Target, a plasmid stabilization protein from Spirosoma: MTVNNWELLYSDNFLEELAAIQQYVSQFSSVRARKLTSGIMSFTVNKIPLNPHAYVEYTIMKTPDAIYRRALYKHDYAIVYKIQMDSLLFLDVYHTSRNKDV

Starting binder, a 90-residue miniprotein: MDNKKLDKKALDDFFKEFDKFSPALKEVYGPFFDEVKKAADELKKKQDKKPAKKLIKAFRNILSRRGKKDSVSLLTLFELYLSLADILNA

A model of the two together, with the target as the first chain:
């Protein structure tokens, strides 16, 4: 399978949250933490770009063209991204049990 | 909140991986790589937390900007970034 034409961009917040997830999980198992974060990154690189519009709208940032999306990795981790003209901008990643209310 | 002392073995392993990929990273990311290499050299030389924070910030800068769509190089950079984040918090 070839990767599509999307350029992948990662915000500072996404990268900080990803590292925080790894640090939290590694308190219990460094092997599981690494497998988890590698899986999340592979999901953003290899799966979301195959059909970025297939994931549900991230309604906290509602727009007329629904360009903010929320994809679930293994039901437990939400990945928030913005669809741009030729790129996907990954904005946030968090465990779904965490309340991301403002 | 507490930063532990730097794990010297983990740092040595990190530099071994980083140096292995440095020429390929420079080819892909060009000018952004210079900031990463500078911070890595400072960390390797001094092994203290200030250069380590510079290096992790440099990785975030390169990862947050436009670059070539090469999934292997991108996943390698994430591996290096996450390894460094662990070292800073171990």
């Amino acid at each position: 399978m070839t990767v599509n034409n999307w350029e992948l961009l990662y915000s500072d917040n996404f990268l900080e949250e990803l590292a925080a997830i790894q640090q939290y999980v590694s308190q219990f198992s460094s092997v599981r933490a690494r497998k988890l974060t590698s899986g999340i990154m592979s999901f953003t690189v290899n799966k979301i770009p195959l059909n970025p519009h297939a994931y549900v709208e991230y309604t906290i940032m509602k727009t007329p063209d629904a360009i903010y999306r929320r994809a679930l990795y293994k039901h437990d981790y939400a990945i928030v991204y913005k669809i741009q003209m030729d790129s996907l901008l990954f904005l946030d990643v968090y465990h779904t049990s965490r309340n991301k209310d403002v | 909140m507490d930063n532990k002392k730097l794990d010297k073995k983990a740092l040595d392993d990190f530099f071994k991986e980083f140096d292995k990929f440095s020429p390929a990273l420079k080819e892909v990311y060009g000018p952004f790589f210079d900031e990463v290499k500078k911070a890595a050299d400072e960390l390797k030389k001094k092994q203290d937390k200030k250069p380590a924070k510079k290096l992790i910030k440099a990785f975030r800068n390169i990862l947050s900007r436009r670059g070539k769509k090469d999934s292997v190089s991108l996943l390698t950079l994430f591996e290096l970034y996450l390894s460094l984040a662990d070292i800073l918090n171990a």

Proteins with this name are often the toxin half of bacterial toxin-antitoxin pairs. The site on the target combined two helices, running from Asp12 to Gln23 and from Thr37 to Asn46, with the strand from Glu7 to Tyr10 and a loop at Asp86 and Ser87. It was a greasy surface, rich in leucine, methionine and valine, with acidic residues along one edge.

The starting binder met it with the end of its third helix, a short loop and its fourth helix. Binder residues Leu63, Leu74, Leu75, Phe78, Tyr81 and Leu82 covered the greasy part. Binder residues Arg60 and Arg66 formed salt bridges with the target's acidic residues, while Asp86 and Asn89 of the binder lay against the target's Gln22 and Gln23.

Structures and outcomes alike were computed by a prediction model; nothing here was measured in a laboratory. Each design was compared with the reference, meaning the best design up to that point.

## Design 1: leucine 74 to isoleucine

Leucine 74 to isoleucine changed a residue near the start of the binder's fourth helix. The complex between the target and this variant was predicted to bind less tightly than the reference, which stayed as it was. Leu74 had packed against Leu8 and Val45 of the target. Ile74 kept Leu8, lost Val45 and picked up Tyr10, while the binder's Phe78 gained contact with the target's Leu18. Isoleucine is as greasy as leucine but branches closer to the backbone, so the likely problem was shape rather than polarity.

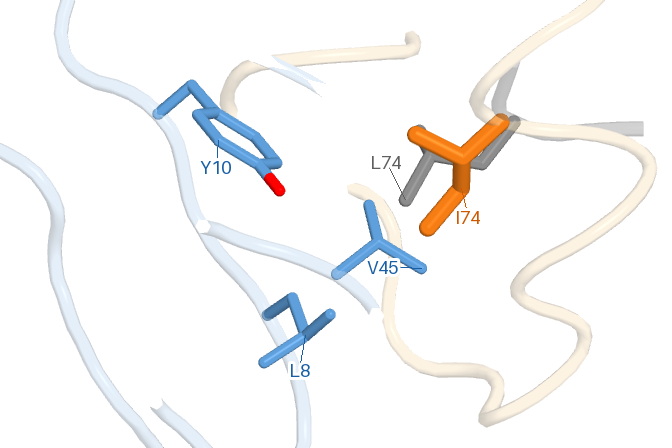
Leucine 74 to isoleucine, with the old side chain in gray, the new one in orange and target residues Leu8, Tyr10 and Val45 in blue. Dashes in these pictures mark polar contacts in a single prediction; some don't hold up in repeat predictions, and the text doesn't count them.

## Design 2: lysine 69 to glutamine

The mutation was lysine 69 to glutamine, in the binder's loop between helices three and four. With it in place, the target was predicted to be engaged worse than by the reference, which was kept. Lys69 had only grazed Glu7 and Leu8 of the target, and Gln69 made no lasting contact at all. Glutamine is polar but uncharged, so the loss may reflect a missing positive charge beside the acidic Glu7.

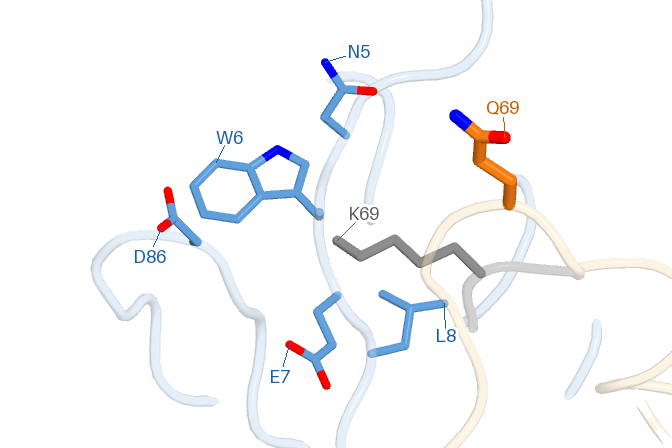
Lysine 69 to glutamine, shown with target residues Asn5, Trp6, Glu7, Leu8 and Asp86.

## Design 3: glycine 67 to proline

Glycine 67 to proline altered the same binder loop. The interaction made by this variant was modelled as losing strength against the reference, so the mutation was dropped. The backbone of Gly67 had hydrogen-bonded to the target's Glu7; Pro67 made no steady contact. Proline's ring restricts the backbone and its hydrogen bonding, which probably cost the design this link.

Elsewhere, the binder's Arg60 lost its packing on the target's Leu15. The binder's Glu79 gained a salt bridge with Arg34 and a hydrogen bond to Ser38 of the target, and its Leu82 reached Thr37, but these gains did not rescue the prediction.

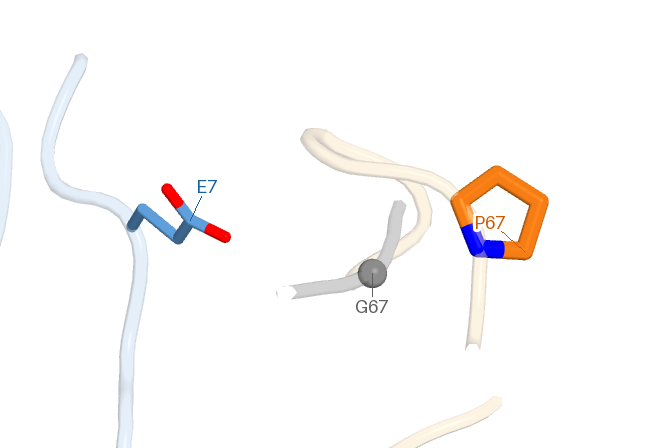
Glycine 67 to proline, shown with the target's Glu7.

## Design 4: serine 71 to lysine

Serine 71 to lysine fell at the start of the binder's fourth helix. Computationally, the binder carrying it bound far more favorably than the reference, and it became the new reference. Ser71 had merely brushed Val45 and Asn46 of the target, whereas Lys71 packed on Val45. A plausible reason is reach: the long carbon chain of lysine can cover a greasy neighbor that serine is too short to cover. The binder's Glu79 also gained a salt bridge with the target's Arg34 and a hydrogen bond to its Ser38, although the same pair of contacts had appeared in the weaker proline design.

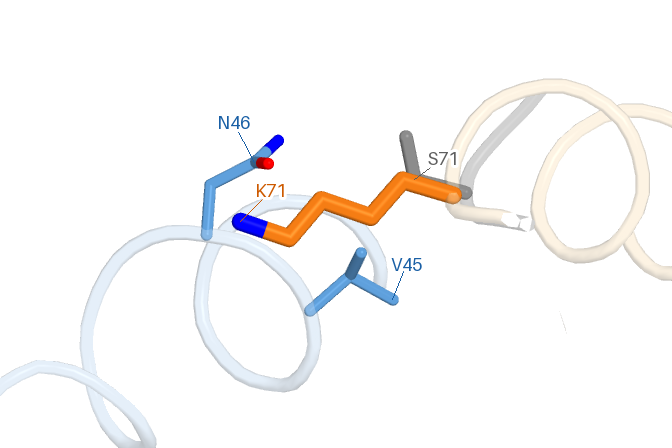
Serine 71 to lysine, shown with target residues Val45 and Asn46.

## Design 5: serine 83 to glycine

A note on serine 83 to glycine, in the middle of the binder's fourth helix: predicted binding stayed about where it was, and the reference was retained. Both Ser83 and Gly83 made only faint contact with the target's Arg34. The binder's neighboring Leu82 gained packing on the target's Thr37, with no clear benefit. The simplest inference is that this small side chain contributed little to begin with.

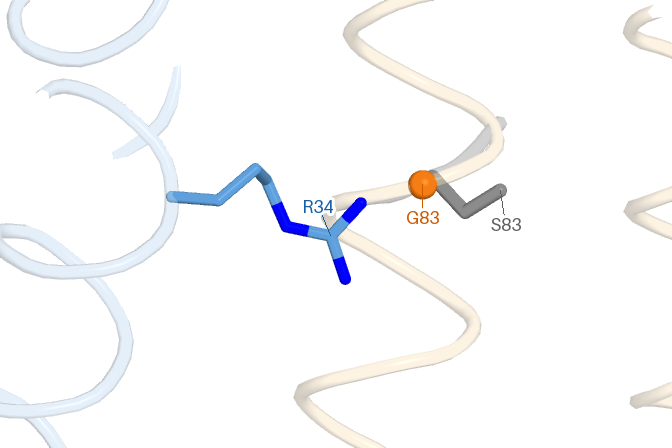
Serine 83 to glycine, shown with the target's Arg34.

## Design 6: arginine 60 to glutamate with leucine 74 to methionine

This design was scored with two mutations, arginine 60 to glutamate in the binder's third helix and leucine 74 to methionine in its fourth. The predicted verdict was a large loss, and neither was carried forward. Arg60 had packed on the target's Leu15 and Glu16 and formed a salt bridge with Glu16. Glu60 still packed there, but its negative charge now sat close to the target's Asp12 and Glu16, where repulsion is the likely cost.

Met74 kept contact with Leu8 and Tyr10 of the target but lost Val45. The binder's Lys57 gained a salt bridge with Asp12, which did not make up the deficit. The two mutations came together, so their shares of the loss cannot be separated.

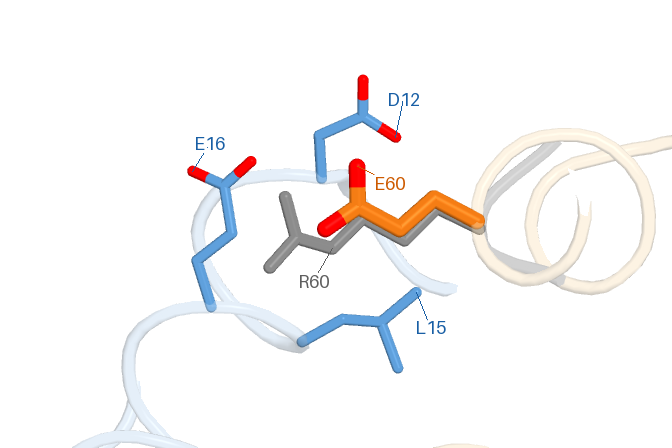
Arginine 60 to glutamate, shown with target residues Asp12, Leu15 and Glu16.

## Design 7: leucine 75 to lysine

Leucine 75 to lysine placed a charge on the greasy face of the binder's fourth helix. The complex between the target and this variant was predicted to bind far less tightly than the reference, which remained in place. Leu75 had packed on Met41 and Val45 of the target, and Lys75 held no steady contact with either. A charged group is poorly suited to a greasy pocket, which probably explains much of the loss. The binder's Glu79 also lost its salt bridge with Arg34 and its hydrogen bond to Ser38 of the target.

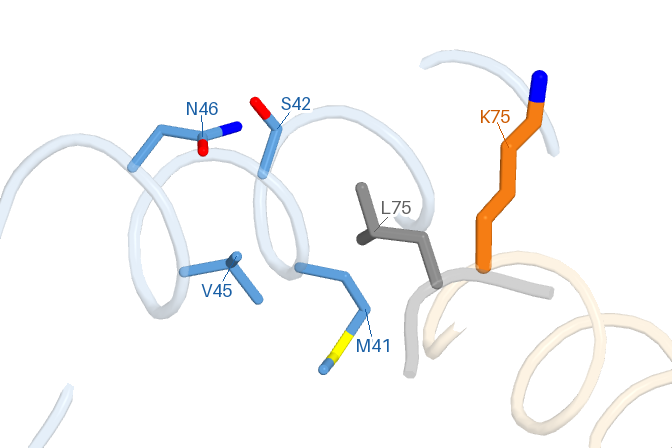
Leucine 75 to lysine, shown with target residues Met41, Ser42, Val45 and Asn46.

## Design 8: lysine 71 to leucine

Lysine 71 to leucine revisited the start of the binder's fourth helix. With this mutation in place, the target was predicted to be engaged far worse than by the reference, so Lys71 stayed. Leu71 still packed on the target's Val45, just as Lys71 had. Contact with Val45 therefore cannot be the whole story, and lysine's charge or its solubility at the rim may matter too. Around it, the binder's Leu74 lost its packing on Val45, and its Glu79 lost the salt bridge with the target's Arg34.

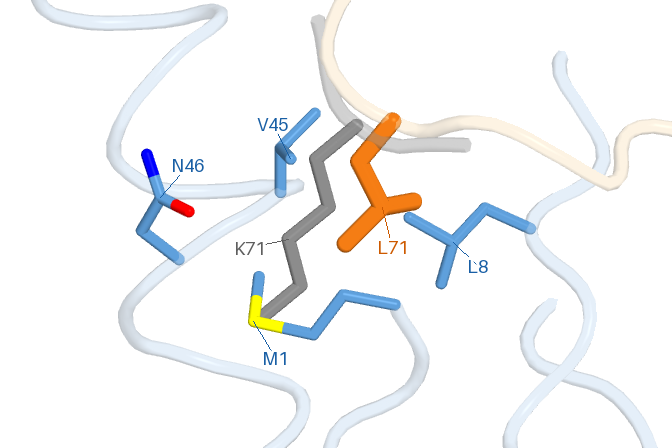
Lysine 71 to leucine, shown with target residues Met1, Leu8, Val45 and Asn46.

## Design 9: arginine 66 to glutamine with tyrosine 81 to arginine

Arginine 66 to glutamine changed the binder's loop, and tyrosine 81 to arginine changed its fourth helix. The interaction made by this double variant was modelled as losing a great deal of strength against the reference, which was kept. In the reference, Arg66 packed on the target's Leu9 and formed a salt bridge with Asp86. The side chain of Tyr81 hydrogen-bonded to the backbone of the target's Leu15 and packed on the same residue.

The model could not settle on how the variant docks, so its new contacts cannot be read. Together the mutations removed a charge partner for Asp86 and an aromatic ring from Leu15, but which of them mattered more is unknown.

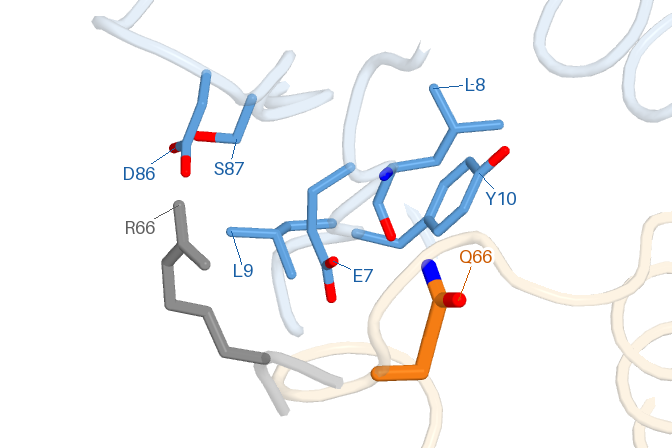
Arginine 66 to glutamine, laid onto the earlier design's pose, with target residues Glu7, Leu8, Leu9, Tyr10, Asp86 and Ser87.

## Design 10: lysine 68 to glutamine

The mutation was lysine 68 to glutamine, again in the binder's loop. Computationally, the binder carrying it bound about as well as the reference, and the reference did not change. Lys68 had barely met Asn5 and Glu7 of the target, while Gln68 formed a backbone-to-backbone hydrogen bond with Leu8.

The neighbors traded contacts. The binder's Lys69 gained packing on Asn5 and Glu7 and a hydrogen bond to the backbone of Asn5. Arg66 lost Leu9 and its salt bridge with Asp86, and Gly67 lost its hydrogen bond to Glu7. These gains and losses may roughly have cancelled.

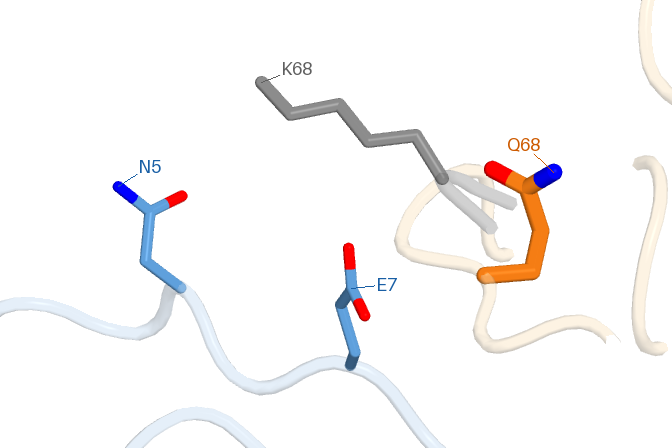
Lysine 68 to glutamine, shown with target residues Asn5 and Glu7.

## Design 11: phenylalanine 78 to leucine with aspartate 86 to phenylalanine

A note on phenylalanine 78 to leucine and aspartate 86 to phenylalanine, both in the binder's fourth helix: predicted binding went down, and the reference held. Phe78 had packed on Tyr10, Leu15 and Met41 of the target; the smaller Leu78 gave up Leu15. Asp86 had hydrogen-bonded to the target's Gln22, and Phe86 replaced that bond with packing on Gln22 and Ser26. Trading a polar partner for a greasy ring beside polar residues is a plausible cost, but this pair alone cannot assign the blame.

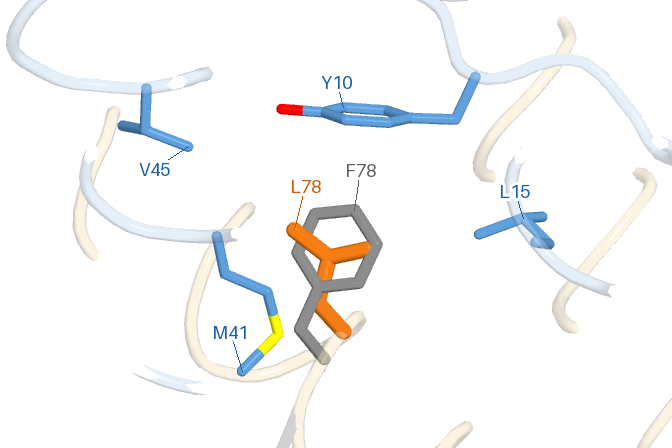
Phenylalanine 78 to leucine, shown with target residues Tyr10, Leu15, Met41 and Val45.

## Design 12: arginine 60 to lysine with phenylalanine 78 to leucine

This design was scored with arginine 60 to lysine in the binder's third helix and phenylalanine 78 to leucine in its fourth. The predicted verdict was a plain gain, and the double variant became the new reference. Lys60 kept the salt bridge with the target's Glu16 and the packing on Leu15 and Glu16, and added contact with Asp12. Leu78 again kept Tyr10 and Met41 but not Leu15, while the binder's Tyr81 gained packing on the target's Ala19.

Keeping a positive charge beside two acids probably helped position 60 tolerate the swap. Neither mutation was tested alone, so the gain belongs to the pair.

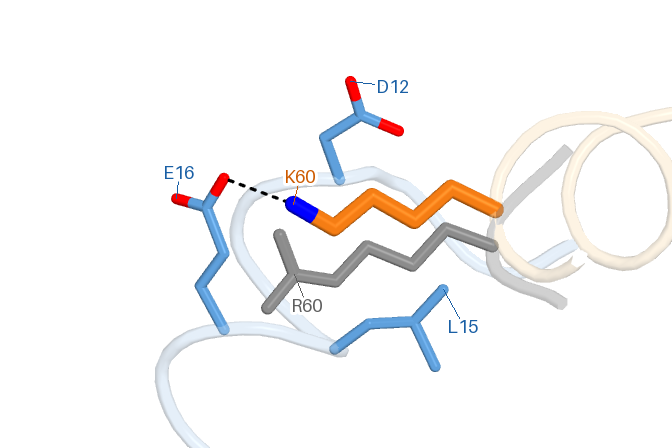
Arginine 60 to lysine, shown with target residues Asp12, Leu15 and Glu16.

## Design 13: serine 64 to lysine with glutamate 79 to arginine

Serine 64 to lysine lay in the binder's third helix and glutamate 79 to arginine in its fourth. The complex between the target and this variant was predicted to bind far less tightly than the reference, so both were dropped. Ser64 had hardly met Leu9 and Tyr10 of the target, while Lys64 formed a salt bridge with Asp12. Glu79 had packed on Met41, but Arg79 only skimmed Ser38 and Met41.

The binder's Lys60 lost its packing on Asp12 and Glu16, and its Lys71 lost Val45. Lys64 may have competed with Lys60 for the same acidic patch, though the pairing leaves this open.

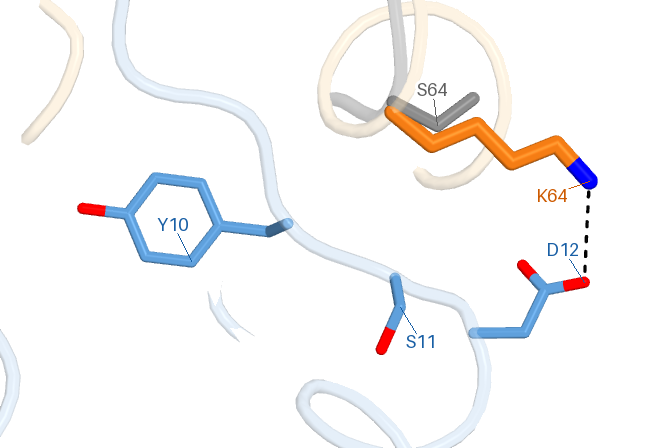
Serine 64 to lysine, shown with target residues Tyr10, Ser11 and Asp12.

## Design 14: glutamate 79 to arginine with asparagine 89 to methionine

Glutamate 79 to arginine returned, now with asparagine 89 to methionine near the binder's end. With both in place, the target was predicted to be engaged far worse than by the reference, which stood. Arg79 again made only slight contact with the target's Met41. Asn89 had used its backbone to hydrogen-bond to Gln23; Met89 packed on Ala19 and Gln23 instead.

The binder's Lys60 again lost Asp12 and Glu16, although its Arg66 gained a salt bridge with Glu7. Arginine at 79 may suffer from repulsion by the target's nearby Arg34, but the mutation was never isolated.

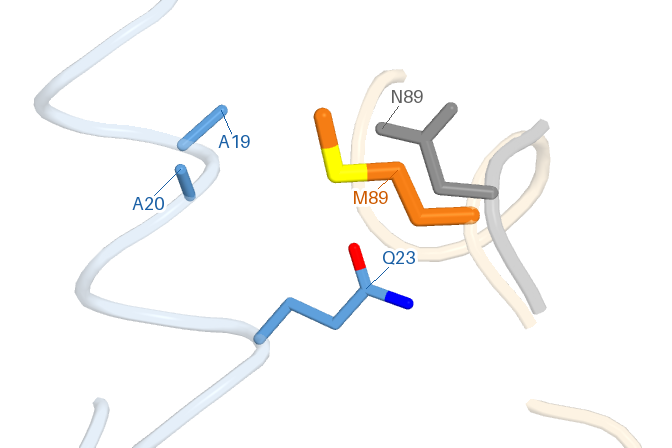
Asparagine 89 to methionine, shown with target residues Ala19, Ala20 and Gln23.

## Design 15: lysine 69 to alanine with leucine 78 to phenylalanine

Lysine 69 to alanine shortened a loop side chain of the binder, and leucine 78 to phenylalanine restored the original ring in its fourth helix. The interaction made by this variant was modelled as losing strength against the reference, which was kept. Lys69 had touched the target's Glu7 lightly, and Ala69 did not touch it. Phe78 regained Leu15 while keeping Tyr10 and Met41, so more packing did not bring a better prediction.

The binder's Arg66 lost its salt bridge with Asp86 and its hydrogen bond to Ser87. Loss of positive charge at 69 is a reasonable suspect, but not an isolated one.

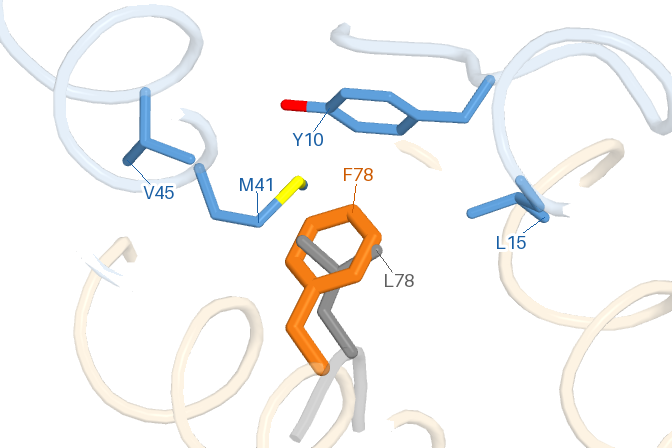
Leucine 78 to phenylalanine, shown with target residues Tyr10, Leu15, Met41 and Val45.

## Design 16: glycine 67 to aspartate with aspartate 86 to tyrosine

The mutations were glycine 67 to aspartate in the binder's loop and aspartate 86 to tyrosine in its fourth helix. Computationally, the binder carrying both bound far less favorably than the reference, and neither was kept. Asp67 lost the backbone hydrogen bond to the target's Glu7, and Tyr86 exchanged its contacts with Gln22 for packing on Ser26. The whole binder also shifted on the target, and Leu63 lost its backbone hydrogen bond with Tyr10. An added negative charge near Glu7 was probably unwelcome, but the shift and the pairing blur the cause.

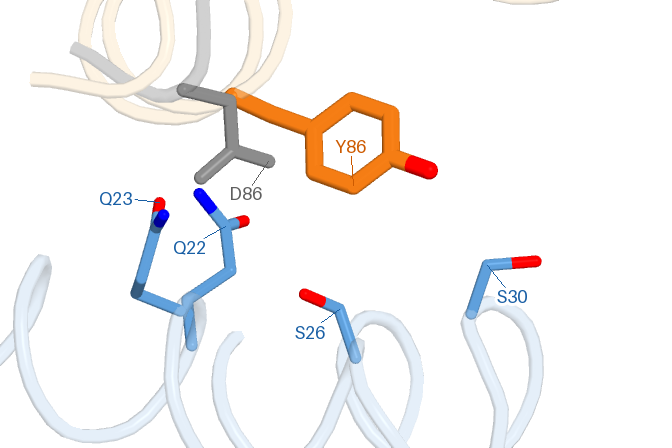
Aspartate 86 to tyrosine, shown with target residues Gln22, Gln23, Ser26 and Ser30.

## Design 17: leucine 63 to methionine

A note on leucine 63 to methionine, in the binder's third helix: predicted binding went down, and the reference was unchanged. Met63 kept both the packing on the target's Leu15 and the backbone hydrogen bond with Tyr10. The only listed loss was the packing of the binder's Lys60 on Glu16. The contacts do not really explain the result; methionine's greater flexibility is one possible factor.

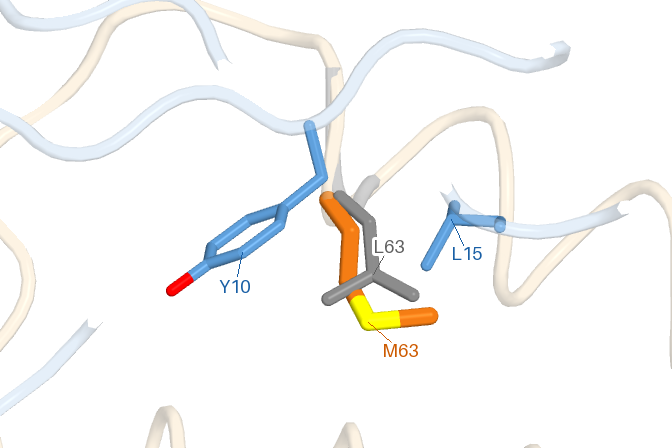
Leucine 63 to methionine, shown with target residues Tyr10 and Leu15.

## The best design and what the target wants

The best design was the one carrying serine 71 to lysine, arginine 60 to lysine and phenylalanine 78 to leucine. It was predicted to bind far better than the starting binder.

Final binder: MDNKKLDKKALDDFFKEFDKFSPALKEVYGPFFDEVKKAADELKKKQDKKPAKKLIKAFKNILSRRGKKDKVSLLTLLELYLSLADILNA

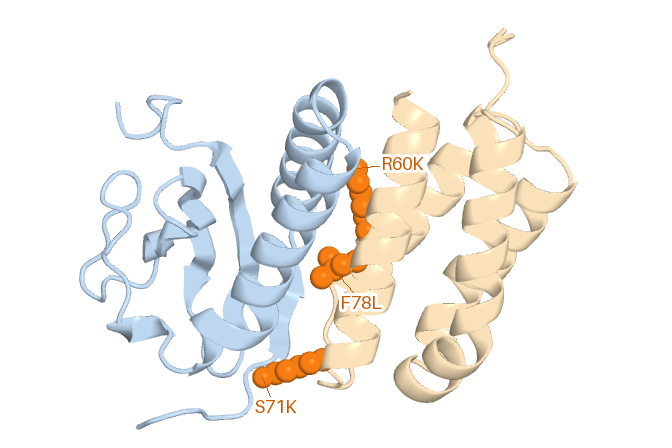
The whole final complex, with the target in pale blue, the binder in pale orange and the side chains that differ from the start as orange spheres.

The predictions favored a greasy core on the binder's fourth helix. Leucine suited position 75, where lysine was very costly, and position 74, where isoleucine alone did worse and methionine appeared in a losing pair. Leucine was also preferred to methionine at 63. Leu82 was never varied, but it packed on the target's Leu18, Ala19 and Gln22. At 78, leucine belonged to the best design, yet its own effect against phenylalanine remained unresolved.

Around that core, the target's acidic edge favored positive charge. Position 60 worked with arginine or lysine near Asp12 and Glu16, while glutamate there came with a large loss. Lysine at 69 looked useful, since glutamine alone did worse. Lysine at 71 outdid both serine and leucine, so length and charge together may be what counts.

Glycine 67 is best left alone: proline did worse, and aspartate sat in a losing pair. Keeping Arg66, Glu79, Tyr81 and Asp86 is also the safer choice, although their replacements were tested only in pairs. Positions 68 and 83 appeared tolerant, accepting glutamine and glycine respectively with little change. What to avoid, on these predictions, is charge inside the greasy core, negative charge facing the target's acids, and the assumption that an added contact always means stronger binding.